# Mutating a nanobody against a bacterial YceI-like protein

The target was a bacterial lipid/polyisoprenoid-binding YceI-like domain-containing protein.

Target sequence: MSVPIPAGTYVIDPSHTEVGFVARHAMVTKVRGYFRAVEGQIVVADEFANSSATATMKVDSVDTGNGDRDGHLKSADFFDAENTPEITFVSTGIKDVKGDEFTLVGDLTIKGITKPVELETEFNGAATDPFGNARIGFSAETEVEREDWGLTWNAALETGGVLVSKKIKLVLDISAIKQA

Starting nanobody, numbered sequentially rather than by an antibody scheme: QVQLVESGGGLVQPGGSLRLSCAASGFVFRVAAMNWVRQPPGKGLEWVSGIIAKGGTTTYADSVEGRFTIIRDNDKKMVYLQMTSLKTEDTAVYYCAKDVFEDDLGDPNNLDFDSEGQGTQVTVSS

Here is the predicted structure of the unmutated complex.
């Protein structure tokens, strides 16, 4: 790491964290969305490769900037927020540490289906914020196939031949605050 | 926070060469497709070149193919555009742009990028 990360437990700060996703619509346009309600923690070990992270996102917090689309995404046709209200991530390992870059391996659960993912991650730095909190930041990205989690609804019928991509990019900007 | 900082622009005569640089930070550079776009005077953006994250496959607009070379350095988090045989039609502000998808190549019909820098001016004139 370019600077040392003090060992300890850091709680995700949802007001400075973005849990985002991007799909391609009609092969031309990107649709971007976020899960606005996130909670979780990052446990930084003395040996960084032994560190871990967990996160929980509320499906009903999905926000694509379009209320009708958000309502559809929450429905049983897609995320099924009534029966599967949470998306969860539980890390299982860290590999390929090189400077501030590493791969965070973990289990992503969507719609009750758990699949392993590898998040390509970068440490963005540490700072003391204006309130005196010790804060750390990470960026992480990965591509997933939404159908691996049973998200198979075909938007083409609603859009008159316009498809939402099966490949989804997950884009994460995480801010976390060290606990006393 | 994504930052893309272009440099290396300037005034050059027709037939000349120039190398543009783009320093990237604030995102996972090694998994982003990177592109150059340009805005000629009084015109909209046009795509110039792209390079995918994995394998380094490159693409070029027809108007620059054979004259421009896009290069990436994942260790330094840099993208370059080596320009040769410059023409007056190449006069533009050049922007470095990232795409969110690892293997999406830019093309003349798709300019929907996630982020762009502030640009560097290239002027080709006698």
């Amino acid at each position: 790491m370019s600077v040392p990360i003090p060992a300890g437990t850091y709680v995700i700060d949802p007001s400075h964290t973005e849990v985002g996703f991007v799909a391609r619509h009609a092969m031309v346009t990107k649709v971007r969305g976020y899960f606005r309600a996130v909670e979780g923690q990052i446990v930084v070990a003395d040996e960084f490769a032994n560190s871990s992270a967990t996160a929980t996102m509320k499906v009903d917090s999905v926000d694509t900037g379009n209320g009708d689309r958000d309502g559809h995404l929450k429905s049983a046709d897609f995320f099924d927020a009534e029966n599967t209200p949470e998306i969860t991530f539980v890390s299982t390992g860290i590999k390929d540490v090189k400077g501030d870059e590493f791969t965070l391996v973990g289990d992503l659960t969507i719609k009750g289906i758990t699949k392993p993912v590898e998040l390509e991650t970068e440490f963005n730095g540490a700072a003391t914020d204006p309130f005196g909190n010790a804060r750390i930041g990470f960026s992480a990205e990965t591509e997933v196939e939404r159908e691996d989690w049973g998200l198979t609804w075909n938007a083409a019928l609603e859009t008159g031949g316009v498809l939402v991509s099966k490949k989804i990019k997950l884009v994460l900007d995480i801010s976390a605050i060290k606990q006393a | 926070q994504v930052q893309l900082v272009e440099s290396g622009g300037g005034l050059v005569q027709p037939g000349g060469s120039l190398r543009l640089s783009c320093a990237a930070s604030g995102f996972v550079f090694r998994v982003a497709a990177m592109n150059w776009v340009r805005q000629p005077p009084g015109k909209g953006l046009e795509w110039v070149s792209g390079i995918i994250a994995k394998g380094g496959t490159t693409t070029y607009a027809d108007s620059v193919e054979g004259r421009f070379t896009i290069i990436r350095d994942n260790d330094k988090k840099m993208v370059y555009l080596q320009m040769t045989s410059l023409k007056t039609e190449d006069t533009a502000v050049y922007y470095c742009a990232k795409d969110v998808f690892e293997d999406d190549l830019g093309d003349p019909n798709n300019l929907d990028f996630d982020s762009e820098g502030q640009g560097t001016q290239v002027t080709v004139s006698s």

All structures and binding effects described here came from computational prediction, not from laboratory measurement.

(1) Predicted affinity rose with I52S, which became the working design. Neither isoleucine nor the smaller, polar serine made a lasting contact with the target. Elsewhere, binder Asp112 switched its salt bridge from target Arg32 to Lys30, and binder Glu102 lost its bridge to target Lys169. Binder Asp103 no longer sat near the like-charged target Glu143, which may have eased repulsion, but the contacts offered no direct explanation.

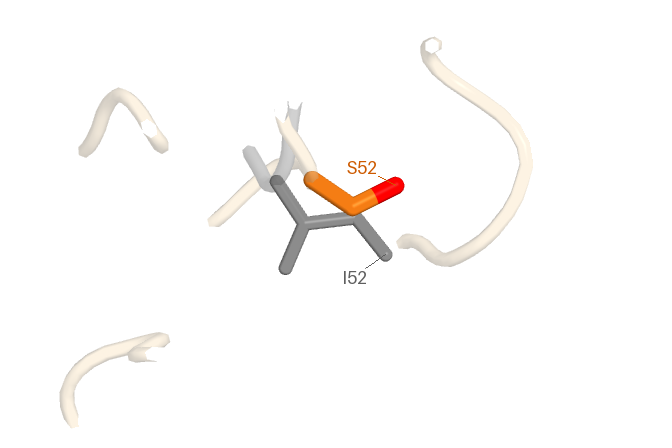
The I52S site, with no target residue near enough to draw; close-ups show old side chains in gray, new ones in orange and target residues in blue. Only one of the repeated predictions is pictured each time, with dashes for its possible hydrogen bonds; the text goes by what most predictions agree on, which may be fewer bonds.

(2) R30K/V31Q/F101D was strongly disfavored by the calculation. In the working design, Arg30 formed salt bridges with target Glu101 and Glu120, Val31 rested against target Glu120 and Glu141, and Phe101 lay against target Glu143, Lys167, Ile168 and Lys169. The mutant could not be placed reliably on the target. Lost nonpolar packing was a plausible cause, although no single mutation could be blamed.

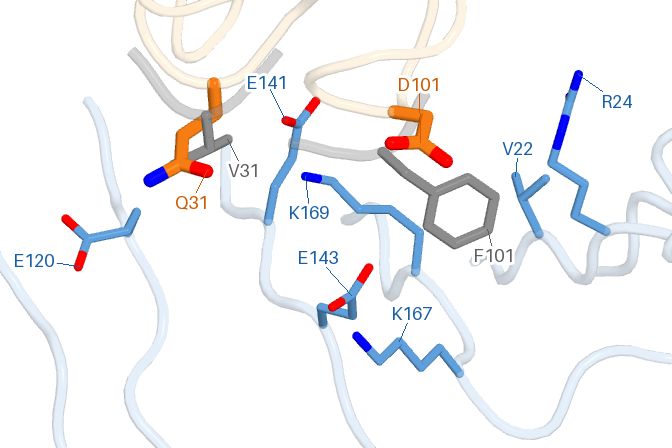
F101D and V31Q, with target residues including Glu120, Glu141, Lys167 and Lys169.

(3) F27G left predicted affinity essentially unchanged and was not kept. Binder Phe27 only grazed target Glu122 and Glu141, and glycine was similarly marginal beside Glu122 and Ser139. Binder Lys98 gained a salt bridge to target Glu141, while binder Asp112 returned from target Lys30 to Arg32. The aromatic ring apparently contributed little.

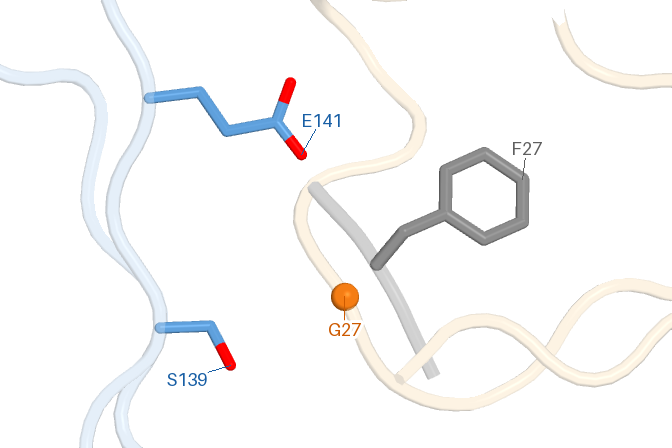
F27G beside target Ser139 and Glu141.

(4) The N110D mutant came out behind in the prediction. Binder Asn110 had hardly reached target Arg24, whereas the negatively charged aspartate formed a salt bridge with it. Other contacts appeared too, but binder Arg30 lost its packing against target Glu120, Val31 its backbone hydrogen bond to target Lys169, and Asp99 its bridge to target Lys30. In this background, an attractive new charge pair seemingly did not pay for the wider rearrangement.

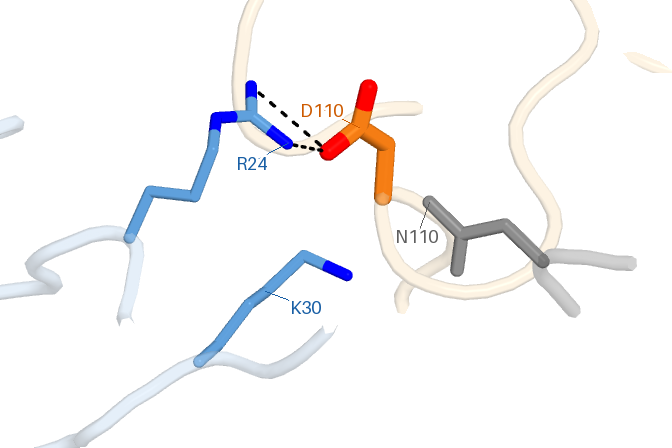
N110D with target Arg24 and Lys30, the old binder superimposed on the new pose.

(5) With D104W, the modelled interface deteriorated sharply. Binder Asp104 had formed a salt bridge with target Arg24, but tryptophan found no stable partner, and binder Phe101 lost contact with target Lys167. A bulky aromatic group was probably a poor substitute for a smaller polar side chain able to engage the arginine.

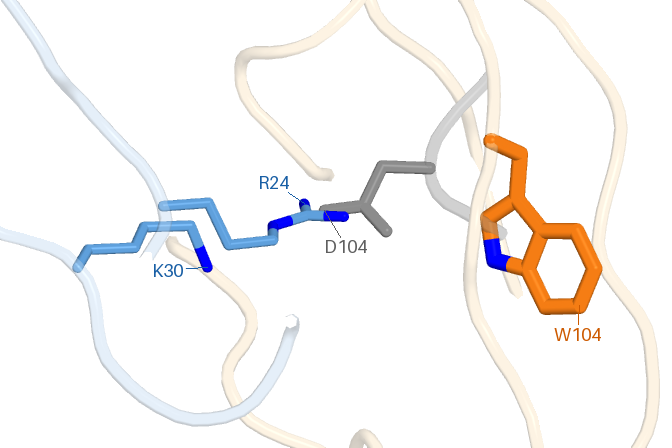
D104W near target Arg24 and Lys30.

(6) V31Y was predicted to diminish binding greatly. Binder Val31 had fitted against target Glu120 and Glu141 and made a backbone hydrogen bond to Lys169; tyrosine kept only the Glu120 contact. The nanobody shifted, and its Val28 left target Ser139, Ala140 and Glu141 for Glu101 and Thr121. This suggested that the site had too little room for a large ring.

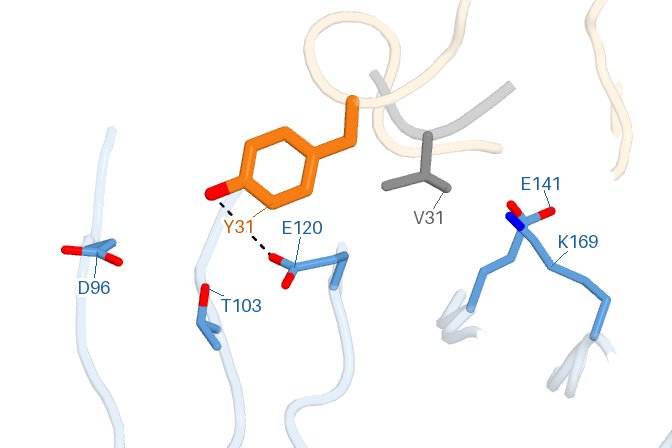
V31Y among target Asp96, Thr103, Glu120, Glu141 and Lys169.

(7) Predicted affinity fell steeply with R30L. Besides pairing with target Glu101 and Glu120, binder Arg30 had hydrogen-bonded to the backbone of target Phe102 and Thr121. Leucine, whose side chain has neither charge nor hydrogen-bond donors, merely leaned on Glu101. The pose moved, breaking the salt bridges from binder Asp75 to target Lys98 and from binder Asp99 to target Lys30. Arginine thus appeared to anchor the nanobody on this acidic patch.

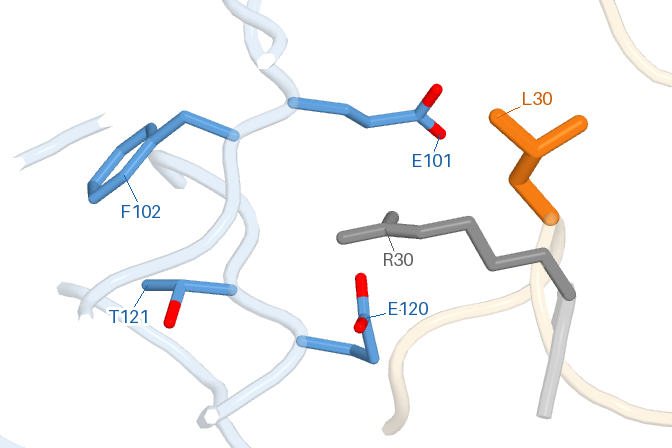
R30L with target Glu101, Phe102, Glu120 and Thr121.

(8) A32S/D104Q/N110D came out about level in the prediction, so the working design still carried only I52S. Binder Ser32 brushed target Glu141, where alanine had made no steady contact. Gln104 replaced the aspartate's salt bridge to target Arg24 with a hydrogen bond and packing, while binder Asp110 and Asp103 both paired with that arginine. The losses seen with N110D alone recurred, so the extra contacts around Arg24 may have offset them.

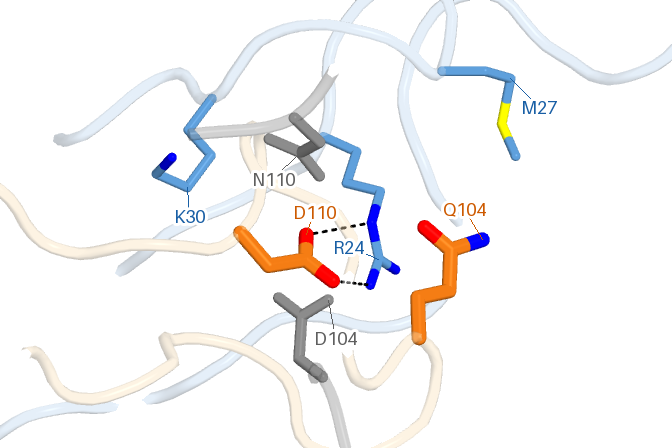
N110D and D104Q with target Arg24, Met27 and Lys30, the old binder overlaid on the new pose.

(9) The calculation heavily disfavored F101H. Binder Phe101 had packed against target Glu143 and the Lys167 to Lys169 stretch, whereas the histidine mutant yielded no trustworthy binding geometry. Lysines offer long hydrocarbon stems beneath their charged tips, and a smaller, more polar ring probably suited that surface less well.

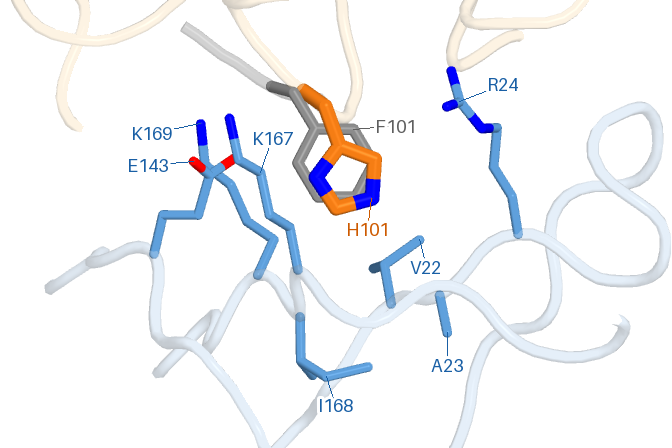
F101H with target residues including Val22, Glu143, Lys167, Ile168 and Lys169.

(10) F101Y was predicted to diminish binding. Tyrosine kept the ring's contacts with target Glu143 and Lys167, added Arg24, and hydrogen-bonded to the backbone of Val22, Arg24 and Lys167. However, it no longer lay against target Ile168 and Lys169, and binder Val31 lost its hold on target Glu141 and Lys169. Accommodating the hydroxyl may have cost more in packing than the new hydrogen bonds returned.

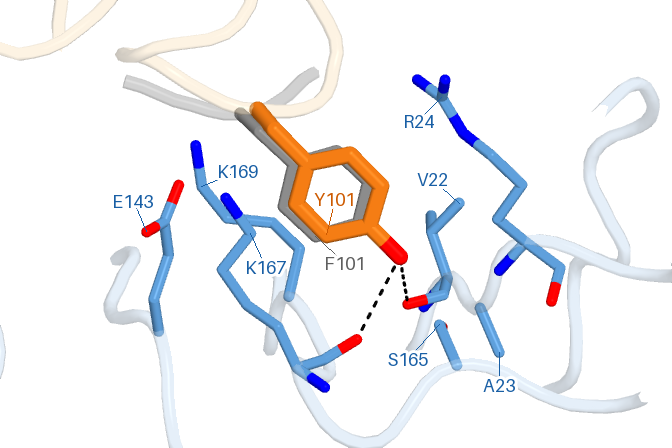
F101Y with target residues including Val22, Arg24, Glu143, Lys167 and Lys169.

(11) A32S alone made no appreciable difference to predicted binding and was not adopted. Binder Ala32 had no consistent partner, serine only skimmed target Glu141, and the other contacts held. The position seemed to accept either small side chain.

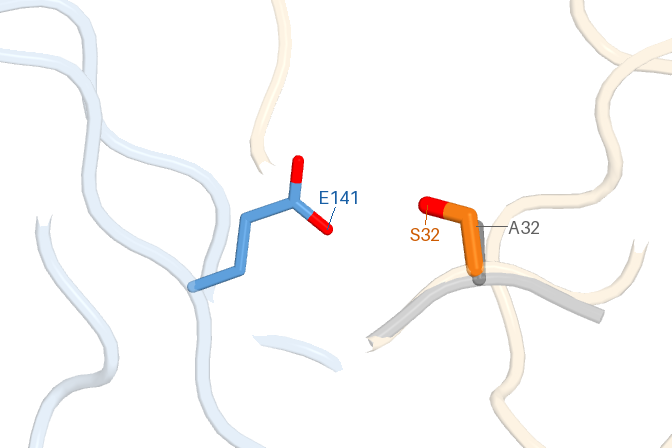
A32S beside target Glu141.

(12) D99A/F101E/N110I came out far behind in the prediction. No dependable pose emerged. The mutations removed the binder's Asp99 charge opposite target Lys30, its Phe101 ring, and the Asn110 amide near target Arg24. Their effects could not be separated, but the result agreed with the poor showing of every earlier Phe101 replacement.

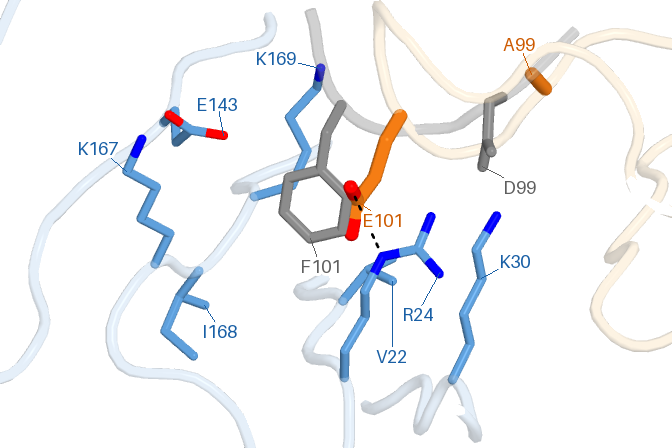
F101E and D99A, with target residues including Val22, Arg24, Lys30 and Lys169.

(13) The modelled interface improved with F27G/D104Q/N110D, and all three mutations joined I52S in the working design. Where Phe27 had made only glancing contacts, Gly27 formed a backbone hydrogen bond to target Asn124, perhaps helped by glycine's flexibility. Gln104 rested against target Arg24, and Asp110 took over the salt bridge to it. Binder Arg30 and Lys98 gained bridges to target Glu122 and Glu141, respectively, although binder Val100 and Phe101 gave up some packing. F27G alone had been neutral, as had the other pair alongside A32S, so the benefit appeared to depend on the combination.

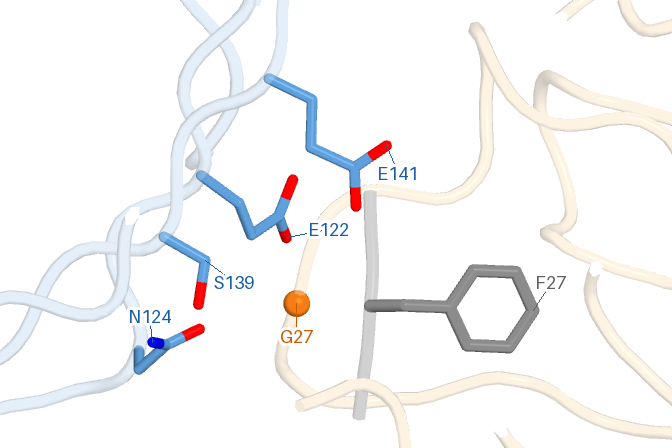
F27G with target Glu122, Asn124, Ser139 and Glu141.

(14) For G27F/E102D/P108G, predicted affinity fell a long way. Restoring binder Phe27 removed the backbone hydrogen bond to target Asn124. Asp102 lacked the glutamate's salt bridge to target Lys169, which had re-formed in the working design, yet remained near the negative target Glu143. Binder position 108 had no steady contact with either side chain. The recently gained bridges to target Glu122 and Glu141 also vanished, and the damage could not be assigned to one mutation.

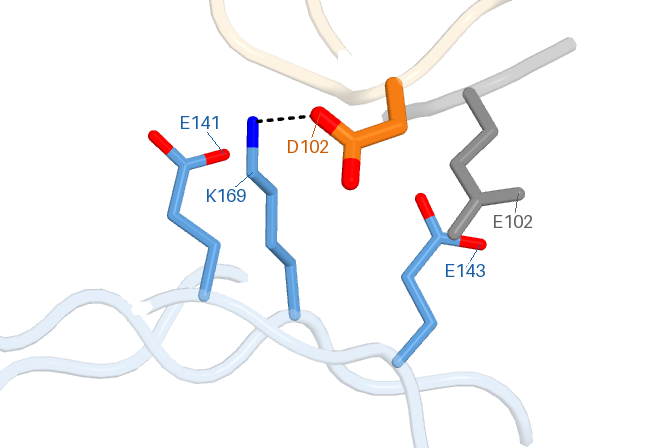
E102D with target Glu141, Glu143 and Lys169.

(15) E102D by itself was predicted to boost binding and entered the working design. Binder Glu102 had bridged to target Lys169 and made packing and backbone contacts with Glu143, at the price of holding like charges together. The shorter aspartate made no persistent target contact, and binder Phe113 gained a backbone hydrogen bond to target Arg32. Relief of repulsion plausibly outweighed the lost contacts. The previous mutant's decline therefore probably involved G27F, P108G or their interplay with E102D.

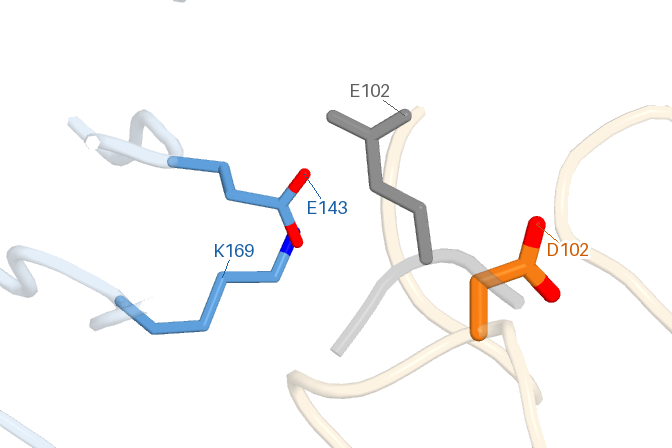
E102D with target Glu143 and Lys169.

The best design overall carried F27G/I52S/E102D/D104Q/N110D and came out far ahead of the starting nanobody in the prediction, with a confidently modelled interface.

Final sequence: QVQLVESGGGLVQPGGSLRLSCAASGGVFRVAAMNWVRQPPGKGLEWVSGISAKGGTTTYADSVEGRFTIIRDNDKKMVYLQMTSLKTEDTAVYYCAKDVFDDQLGDPNDLDFDSEGQGTQVTVSS

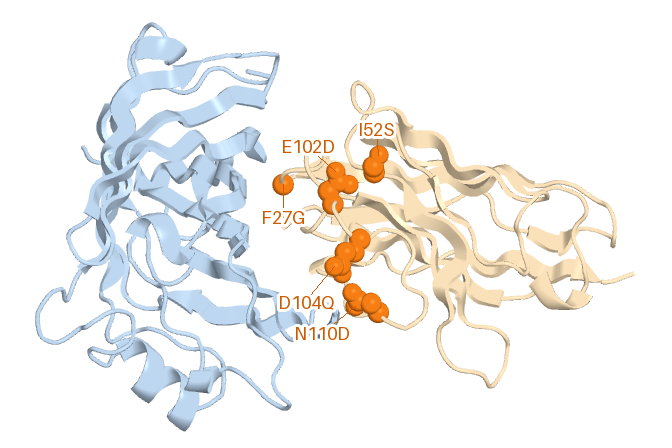
The whole final complex, with the target in pale blue, the binder in pale orange and side chains that differ from the start as orange spheres.

Against this target, the predictions favored a binder that matched an acidic patch and a basic patch while preserving nonpolar packing. On the acidic side, they favored arginine at binder position 30, reaching target Glu101, Glu120, Glu122 and nearby backbone, with binder Lys77 and Lys98 adding salt bridges. On the basic side, binder Asp99, Asp103, Asp112 and Asp114 met target Arg24, Lys30 and Arg32. Packing came from compact valines at binder positions 28, 31 and 100, and from Phe101, which finished against target Val22, Ala23, Arg24, Lys30 and Lys169.

The calculation also preferred binder Ser52, the shorter Asp102 in place of a glutamate close to target Glu143, and Gly27, Gln104 and Asp110 as a set, with Asp110 ending up against target Val28. It disfavored leucine at binder position 30, large aromatic rings at 31 or 104, and every tested replacement of Phe101, even tyrosine. A new salt bridge or hydrogen bond did not by itself guarantee higher predicted affinity.